The starting design is a 63-residue, four-helix minibinder modelled against an IDEAL domain-containing protein from Domibacillus. All structures and binding effects described here come from evaluating computer-generated interfaces, with nothing measured in the laboratory.

Target sequence: MLREGEWKTVKIGGMTAVGYVSNIVQSEFYGYRVELTKVIWITDGKYLLRKPSPGIFTEEQLEPIGDFWDKHRDKETLIDLALLTGDKKWFEELTGRKLKWHTVE

Starting design: MSRKKRIIRLLAIVLAILKSGGRSFAREASALKSPDEIRPVLLILARYGGSASEVYRQYKKVQ

Co-folded model of the target and the binder:
């Protein structure tokens, strides 16, 4: 179930837009619809900041923002975050390694 | 800038975006030093499901 403030992506033509859910709309004619305010456009691997642009989409058209990112390029930032927040499971997922927190115990 | 200070800064930026419900994105994104920092902001948003309370909890842990 989507909520206002959630971040999603949508494919429009040959581009991908990234934005946040700005409204949830119930229509007598179309049913449940999601207003996504798009702020970033991705084309050919480039990120373009654009004037916020609302659009109306179905829930099926909206995709998670994490599924299309190149994880290798951002791996160091995420590893640092996992370590600093003590997220052992996430760290092991990112690195493929087990943490040795209490190896002698 | 240390890696810890960078993470704290990114979490603060994400938290500010979430507290506004996304409306301050352009202002907060302009505080980033390069377009390459937009991707980490989006990945942090995705990791914590766009939850301001969850991001705040992580922010407090790192400080």
């Amino acid at each position: 179930m989507l909520r206002e403030g959630e971040w999603k992506t949508v494919k429009i033509g040959g581009m991908t837009a990234v934005g946040y859910v700005s409204n949830i709309v119930q229509s007598e004619f179309y049913g449940y619809r999601v207003e996504l305010t798009k702020v970033i456009w991705i084309t050919d691997g480039k990120y373009l900041l654009r004037k916020p642009s609302p659009g109306i989409f179905t829930e099926e058209q909206l995709e998670p923002i994490g599924d299309f990112w190149d994880k290798h390029r951002d791996k160091e930032t995420l590893i640092d975050l996992a370590l600093l927040t003590g997220d052992k499971k996430w760290f092991e997922e990112l690195t493929g390694r087990k943490l040795k927190w209490h190896t002698v115990e | 800038m240390s890696r810890k200070k960078r993470i704290i800064r990114l979490l603060a930026i994400v938290l500010a975006i979430l507290k506004s419900g996304g409306r301050s994105f352009a202002r907060e994104a302009s505080a980033l030093k390069s377009p390459d920092e937009i991707r980490p902001v989006l990945l942090i948003l995705a990791r914590y499901g766009g939850s301001a309370s969850e991001v705040y909890r992580q922010y407090k842990k790192v400080q």

The binder's first helix lies along a target helix bearing T77, D80, L81 and L84, and the end of its fourth helix meets target L84 and T85. Its second helix rests on a sheet containing target W7, V39 and I40. Its third helix spans both regions, also reaching target W69, R73 and D74. Every change below is made in the binder.

## Mutant 1

The changes are L to I at position 11, L to Y at 18, L to F at 43 and Y to H at 48. Binder L11 and Y48 both touch target L81, L18 grazes W7, and L43 rests against target W69, D74 and L78.

Together they are expected to reduce affinity sharply, and no reliable binding pose emerges. Larger rings at 18 and 43 may crowd the interface, but no single change can be blamed.

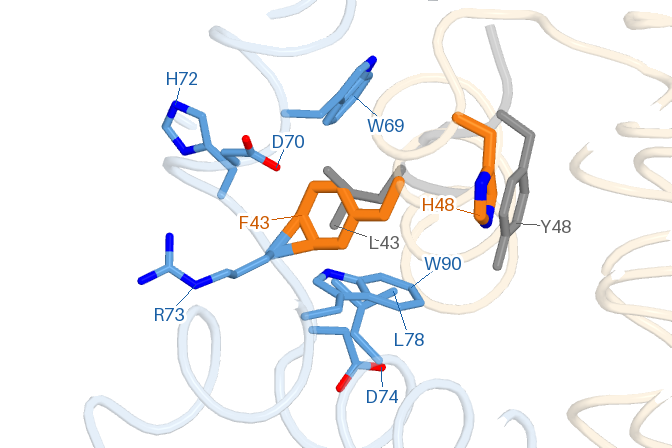
L to F at 43 and Y to H at 48 near target W69, L78 and W90, with old side chains gray, new ones orange and target residues blue. Dashes in these pictures mark polar contacts in a single prediction; only those that persist from model to model count as bonds in the text.

## Mutant 2

V becomes Q at position 62, near the end of the fourth helix, where the valine sits against target L84.

The predicted effect is strongly negative, leaving the binder's placement uncertain. A longer, polar side chain is probably a poor partner for the leucine, which offers its amide no hydrogen bonds.

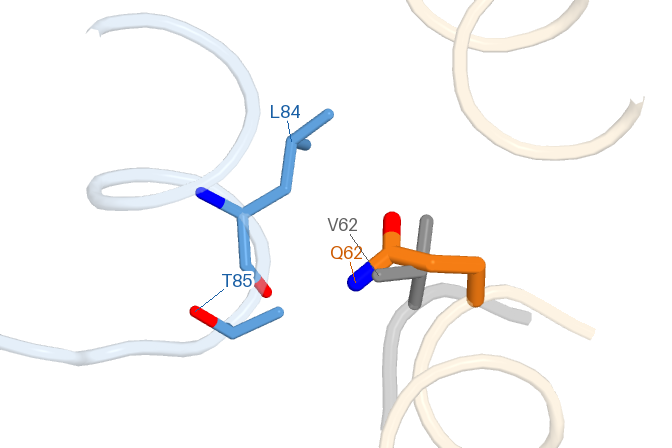
V to Q at 62, overlaid on the starting pose beside target L84 and T85.

## Mutant 3

This mutant combines G to M at position 21, R to E at 39 and V to I at 62. Binder G21, in a loop, brushes target Y20, and V62 meets L84. Binder R39 hydrogen-bonds to target Y47, lies against W69 and forms a salt bridge with D74, but also sits near the like-charged R73.

The set is expected to hurt badly, and the complex cannot be modelled with confidence. Glutamate would trade repulsion from target R73 for repulsion from D74, though the other changes may matter as much.

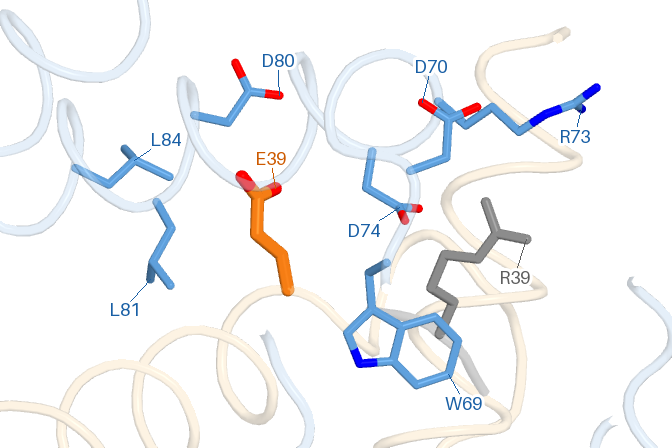
R to E at 39, overlaid on the starting pose with target W69, R73 and D74.

## Mutant 4

Here L goes to G at position 10, I to M at 17, R to K at 39 and A to Y at 46. Binder L10 only skims target T77, I17 touches W7, R39 lies among Y47, W69, R73 and D74, and A46 contacts I65.

Affinity is expected to fall steeply, with no dependable pose. Lysine keeps the charge at 39, but glycine may weaken the first helix, and tyrosine may not fit where alanine did.

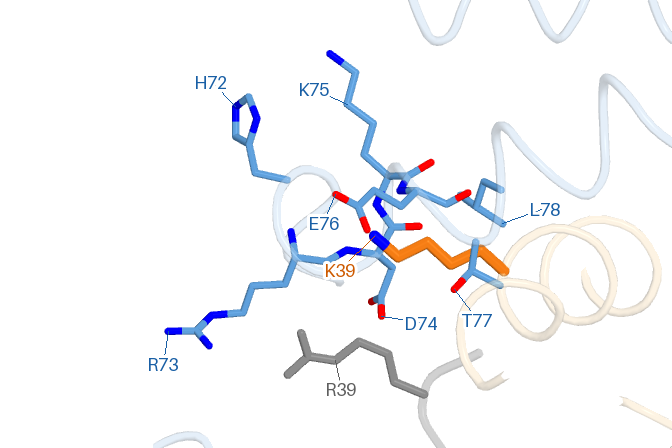
R to K at 39, overlaid on the starting pose near target R73, D74 and T77.

## Mutant 5

The changes are G to N at position 21, R to T at 23, R to Y at 39 and V to I at 62. Binder G21 and R23 lightly touch target Y20, R39 pairs with D74, and V62 meets L84.

Again the predicted effect is strongly negative and the pose uncertain. This mutant shares the loss of G21 and R39 and the isoleucine at 62 with mutant 3, so these remain inseparable suspects.

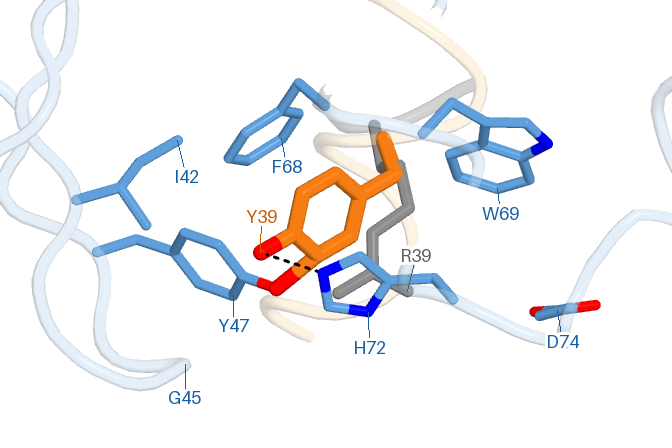
R to Y at 39 among target Y47, W69 and D74.

## Mutant 6

R changes to H at position 6, I to L at 7, R to V at 47 and Y to H at 48. Binder R6 hydrogen-bonds to target T77, I7 nestles against D80, L81 and L84, and Y48 touches L81. Binder R47 forms a salt bridge with target D87 and leans on W90.

The combination is expected to reduce affinity greatly, and yields no trustworthy pose. Valine cannot form that salt bridge, which is one plausible cost among several.

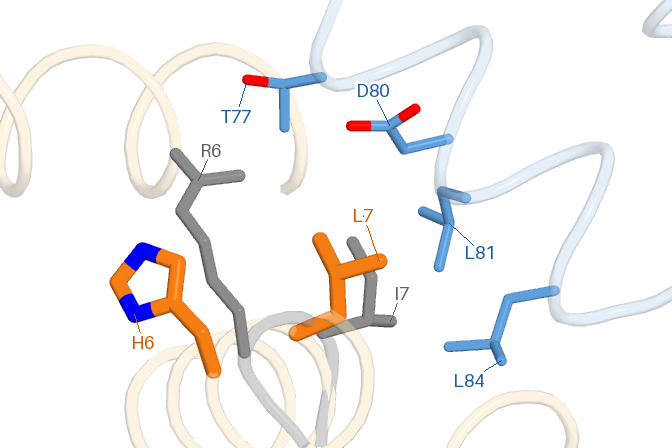
I to L at 7 and R to H at 6, facing target T77, D80, L81 and L84.

## Mutant 7

Around the first loop, L becomes I at position 18, G becomes I at 21 and G becomes Y at 22. The original residues make only glancing contact with target W7 or Y20.

These changes are expected to hurt severely, with no convincing pose. Such light contacts hardly explain it. Glycine allows backbone angles that other residues resist, so the loop's shape may suffer.

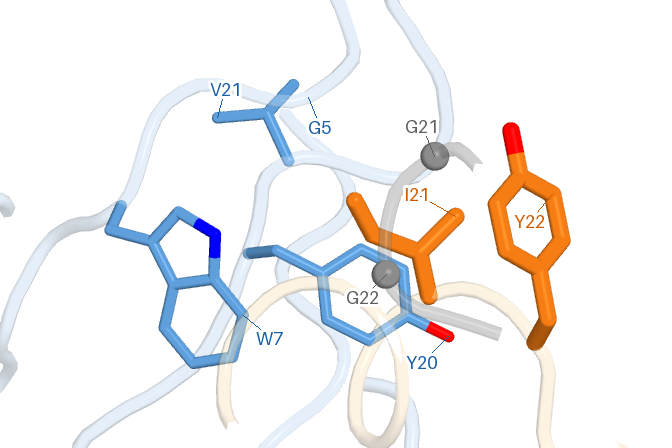
G to Y at 22 and G to I at 21, overlaid on the starting pose near target W7 and Y20.

## Mutant 8

The only change is I to E at position 7, where the first helix presses on target D80, L81 and L84.

A large loss of affinity is predicted, and the binder has no reliable placement. Glutamate would put a charge against the leucines and beside the negative D80, so this site probably needs a nonpolar residue. The starting design is still the running best.

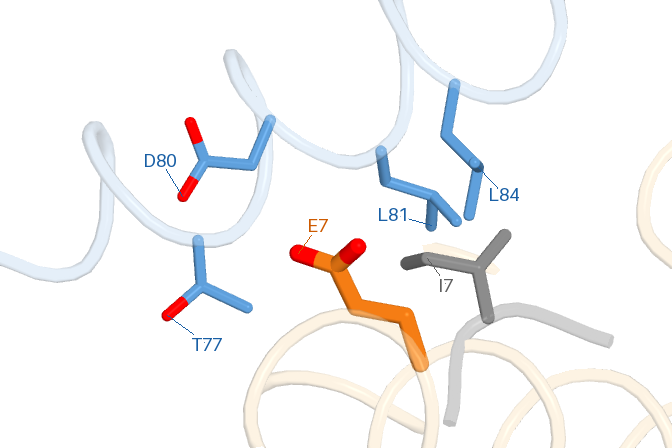
I to E at 7 beside target T77, D80, L81 and L84.

## Mutant 9

This mutant has A to H at position 26, P to E at 35 and P to V at 40. Binder A26 and P35 have no lasting target contact, while P40 just reaches target D74 and T77.

The changes are expected to enhance affinity, and all are carried forward as the running best. Binder H26 now lies against target L49 and R50, hydrogen-bonding to the R50 backbone. Binder E35 meets target Y47, and V40 meets T77 and L78. Elsewhere, binder R47 gains a salt bridge with target E93, while some first-helix packing is lost. The new contacts probably contribute, and removing prolines may steady the third helix, but the credit cannot be divided.

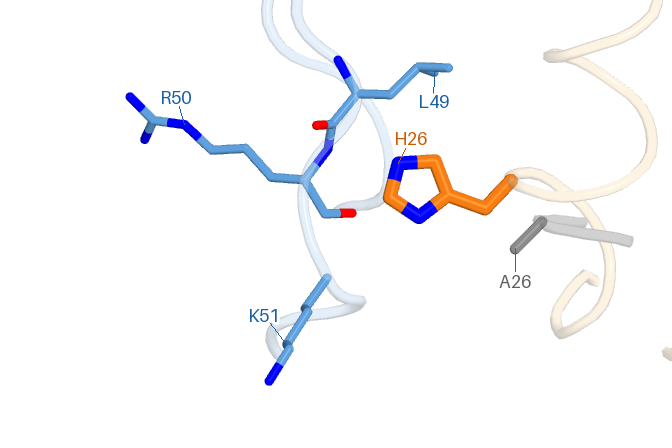
A to H at 26 with target L49, R50 and K51.

## Mutant 10

R goes to H at position 3, G to F at 22, H to W at 26 and E to D at 35. In the running best, binder R3 forms salt bridges with target E76 and D80, G22 skims W7, Y20 and V39, H26 engages L49 and R50, and E35 touches Y47.

The predicted effect is strongly negative. Binder F22 gains packing on target G5, W7 and Y20, but H3 makes only a hydrogen bond to D80. Binder W26 shifts to target K51 and P52, giving up the backbone hydrogen bond, and the shorter D35 scarcely reaches Y47. The added aromatic contact apparently fails to repay these losses.

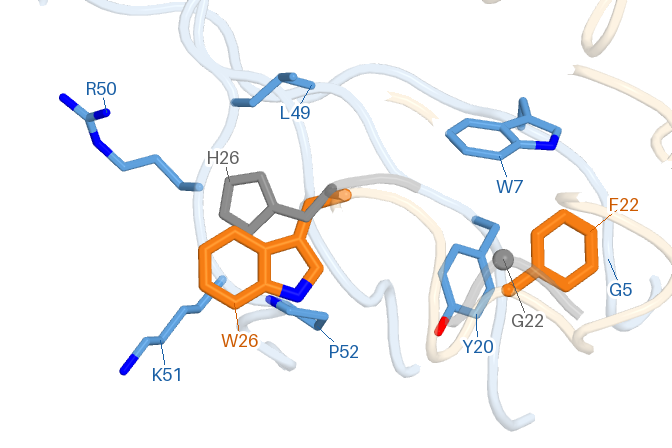
H to W at 26 and G to F at 22, with target W7, Y20 and L49 through P52.

## Mutant 11

The changes are L to A at position 10, I to V at 17 and K to N at 61. Binder L10 grazes target T77, I17 touches W7, and K61 lies against T85 and hydrogen-bonds to its backbone.

Predicted affinity is essentially unchanged, so the running best stands. Binder V17 still meets target W7, A10 makes no lasting contact, and N61 only brushes L84 and T85. Binder R3 and K4 regain packing on the target helix, which may offset the losses.

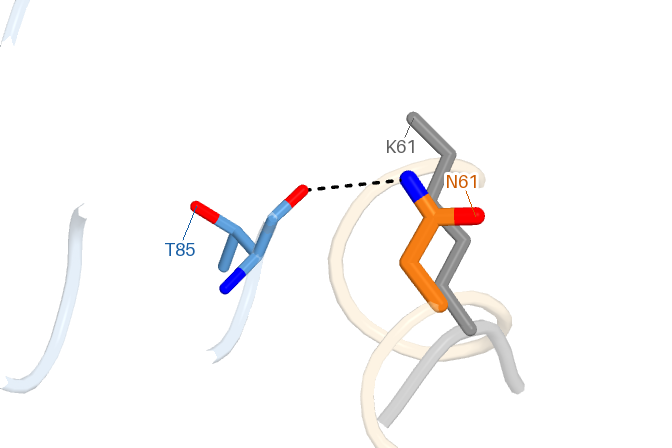
K to N at 61 beside target T85.

## Mutant 12

A becomes E at position 16, R becomes A at 39, G becomes N at 49 and Q becomes A at 58. Binder A16 has no steady contact, G49 skims target G5, and Q58 touches T85. Binder R39 lies against target Y47, W69 and the like-charged R73, and hydrogen-bonds to the D74 backbone.

The set is expected to help, and becomes the running best. Binder E16 stays clear of the target, N49 grazes target E6, and both alanines touch their old neighbors only lightly. Contacts are lost overall, including the salt bridge to target E93, so relief of repulsion from R73 is a plausible explanation. Alanine's small size could also matter, since mutants with E, K or Y at 39 fared poorly, but none isolates this position.

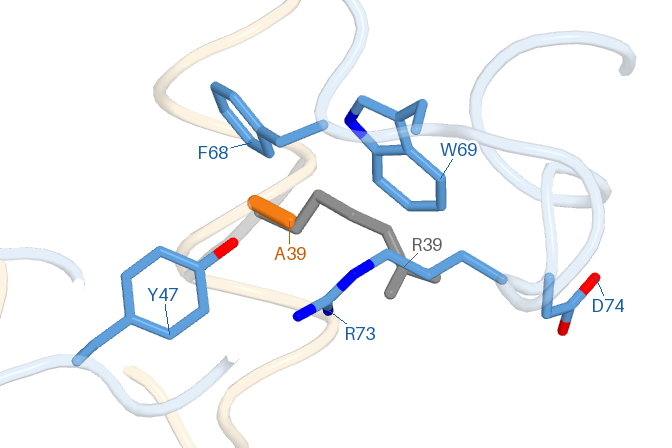
R to A at 39 among target Y47, W69, R73 and D74.

## Mutant 13

In the third helix, V changes to D at position 40, L to V at 42 and Y to T at 48. Binder V40 rests on target T77 and L78, L42 rests on I40 and Y47, and Y48 lightly touches T85 and W90.

This is expected to reduce affinity. Binder D40 gains a salt bridge with target R73, V42 moves to I65 and W69, and T48 loses contact. Binder H26 also loses its hydrogen bonds to the target backbone. Those losses, and a charge placed against target L78, may outweigh the new salt bridge.

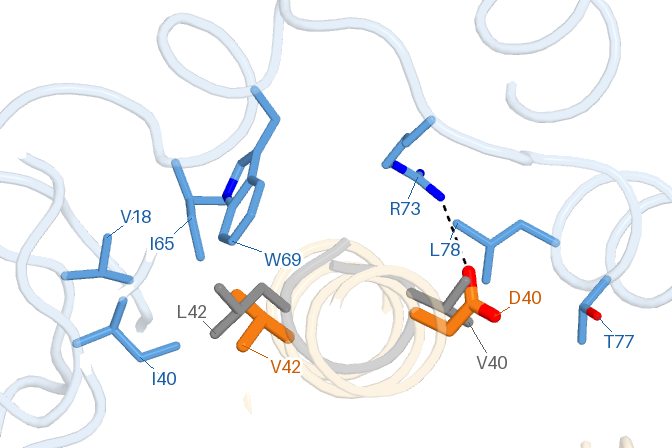
L to V at 42 and V to D at 40, with target I40, W69, R73 and L78.

## Mutant 14

L becomes A at position 43, where the third helix bears on target W69 and L78.

The predicted effect is positive, making this the running best. Alanine retains only the L78 contact, and binder H26 loses some contacts. However, binder E35 gains a salt bridge with target R73, V40 reaches D74, and I7 reaches T77. A smaller side chain probably lets the helices settle more comfortably, consistent with the poor showing of mutant 1, which carried phenylalanine here.

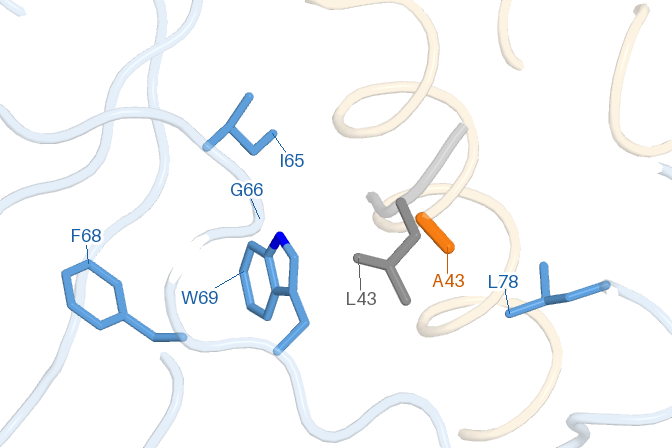
L to A at 43 near target I65, W69 and L78.

## Mutant 15

The changes are A to L at position 29, S to D at 51 and K to R at 60. Binder A29, in the second helix, touches target L49, while S51 and K60 have no steady target contact.

Together they are expected to hurt. Binder L29 still touches target L49, and neither D51 nor R60 finds a partner, so the contacts offer no clear explanation.

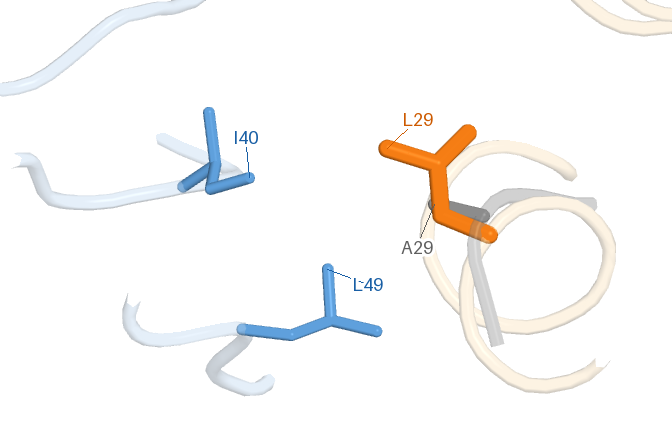
A to L at 29 with target I40 and L49.

## Mutant 16

A to L at position 29 is now made alone, again replacing the alanine that faces target L49.

By itself, it is expected to reduce affinity. Leucine keeps the same partner and adds no other, so its bulk may simply crowd a snug site. It could also account for the preceding result.

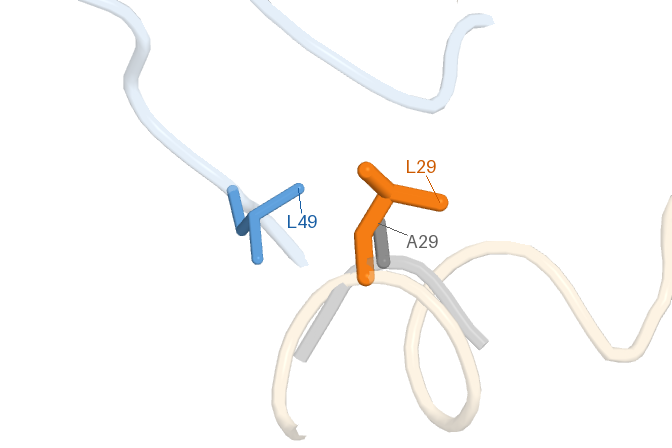
A to L at 29 beside target L49.

## What the target wants

The overall best is mutant 14, which is predicted to bind far better than the starting design, with a confidently modelled interface. It carries binder E16, H26, E35, A39, V40, A43, N49 and A58.

Final design: MSRKKRIIRLLAIVLEILKSGGRSFHREASALKSEDEIAVVLAILARYNGSASEVYRAYKKVQ

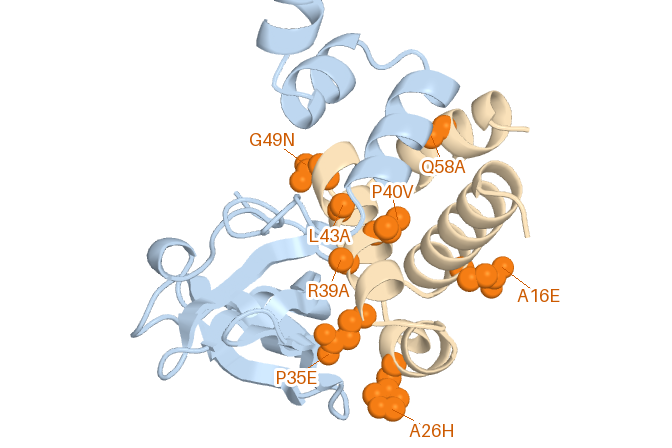
The final complex, with the target pale blue, the binder pale orange and side chains that differ from the start as orange spheres.

The predictions favor nonpolar side chains along the target helix from T77 to L84, supplied by binder I7, L11, V40, I44 and V62. Single changes argue against a charge at 7 or a longer polar residue at 62. On the sheet, binder I17, L18, F25 and L45 cover target W7, H26 meets L49 and R50, and I38 and L42 meet Y47.

Complementary charges border this packing. Binder R3 pairs with target E76 and D80, R6 with D74, R47 with D87, and E35 with R73, although none is tested alone.

Small residues are favored where the helices approach the target closely: alanine is preferred to leucine at 29 and 43. With less certainty, the predictions also favor alanine at 39, no prolines at 35 and 40, and keeping the loop glycines at 21 and 22. Avoid placing a positive charge beside target R73, or adding bulk merely to gain contact.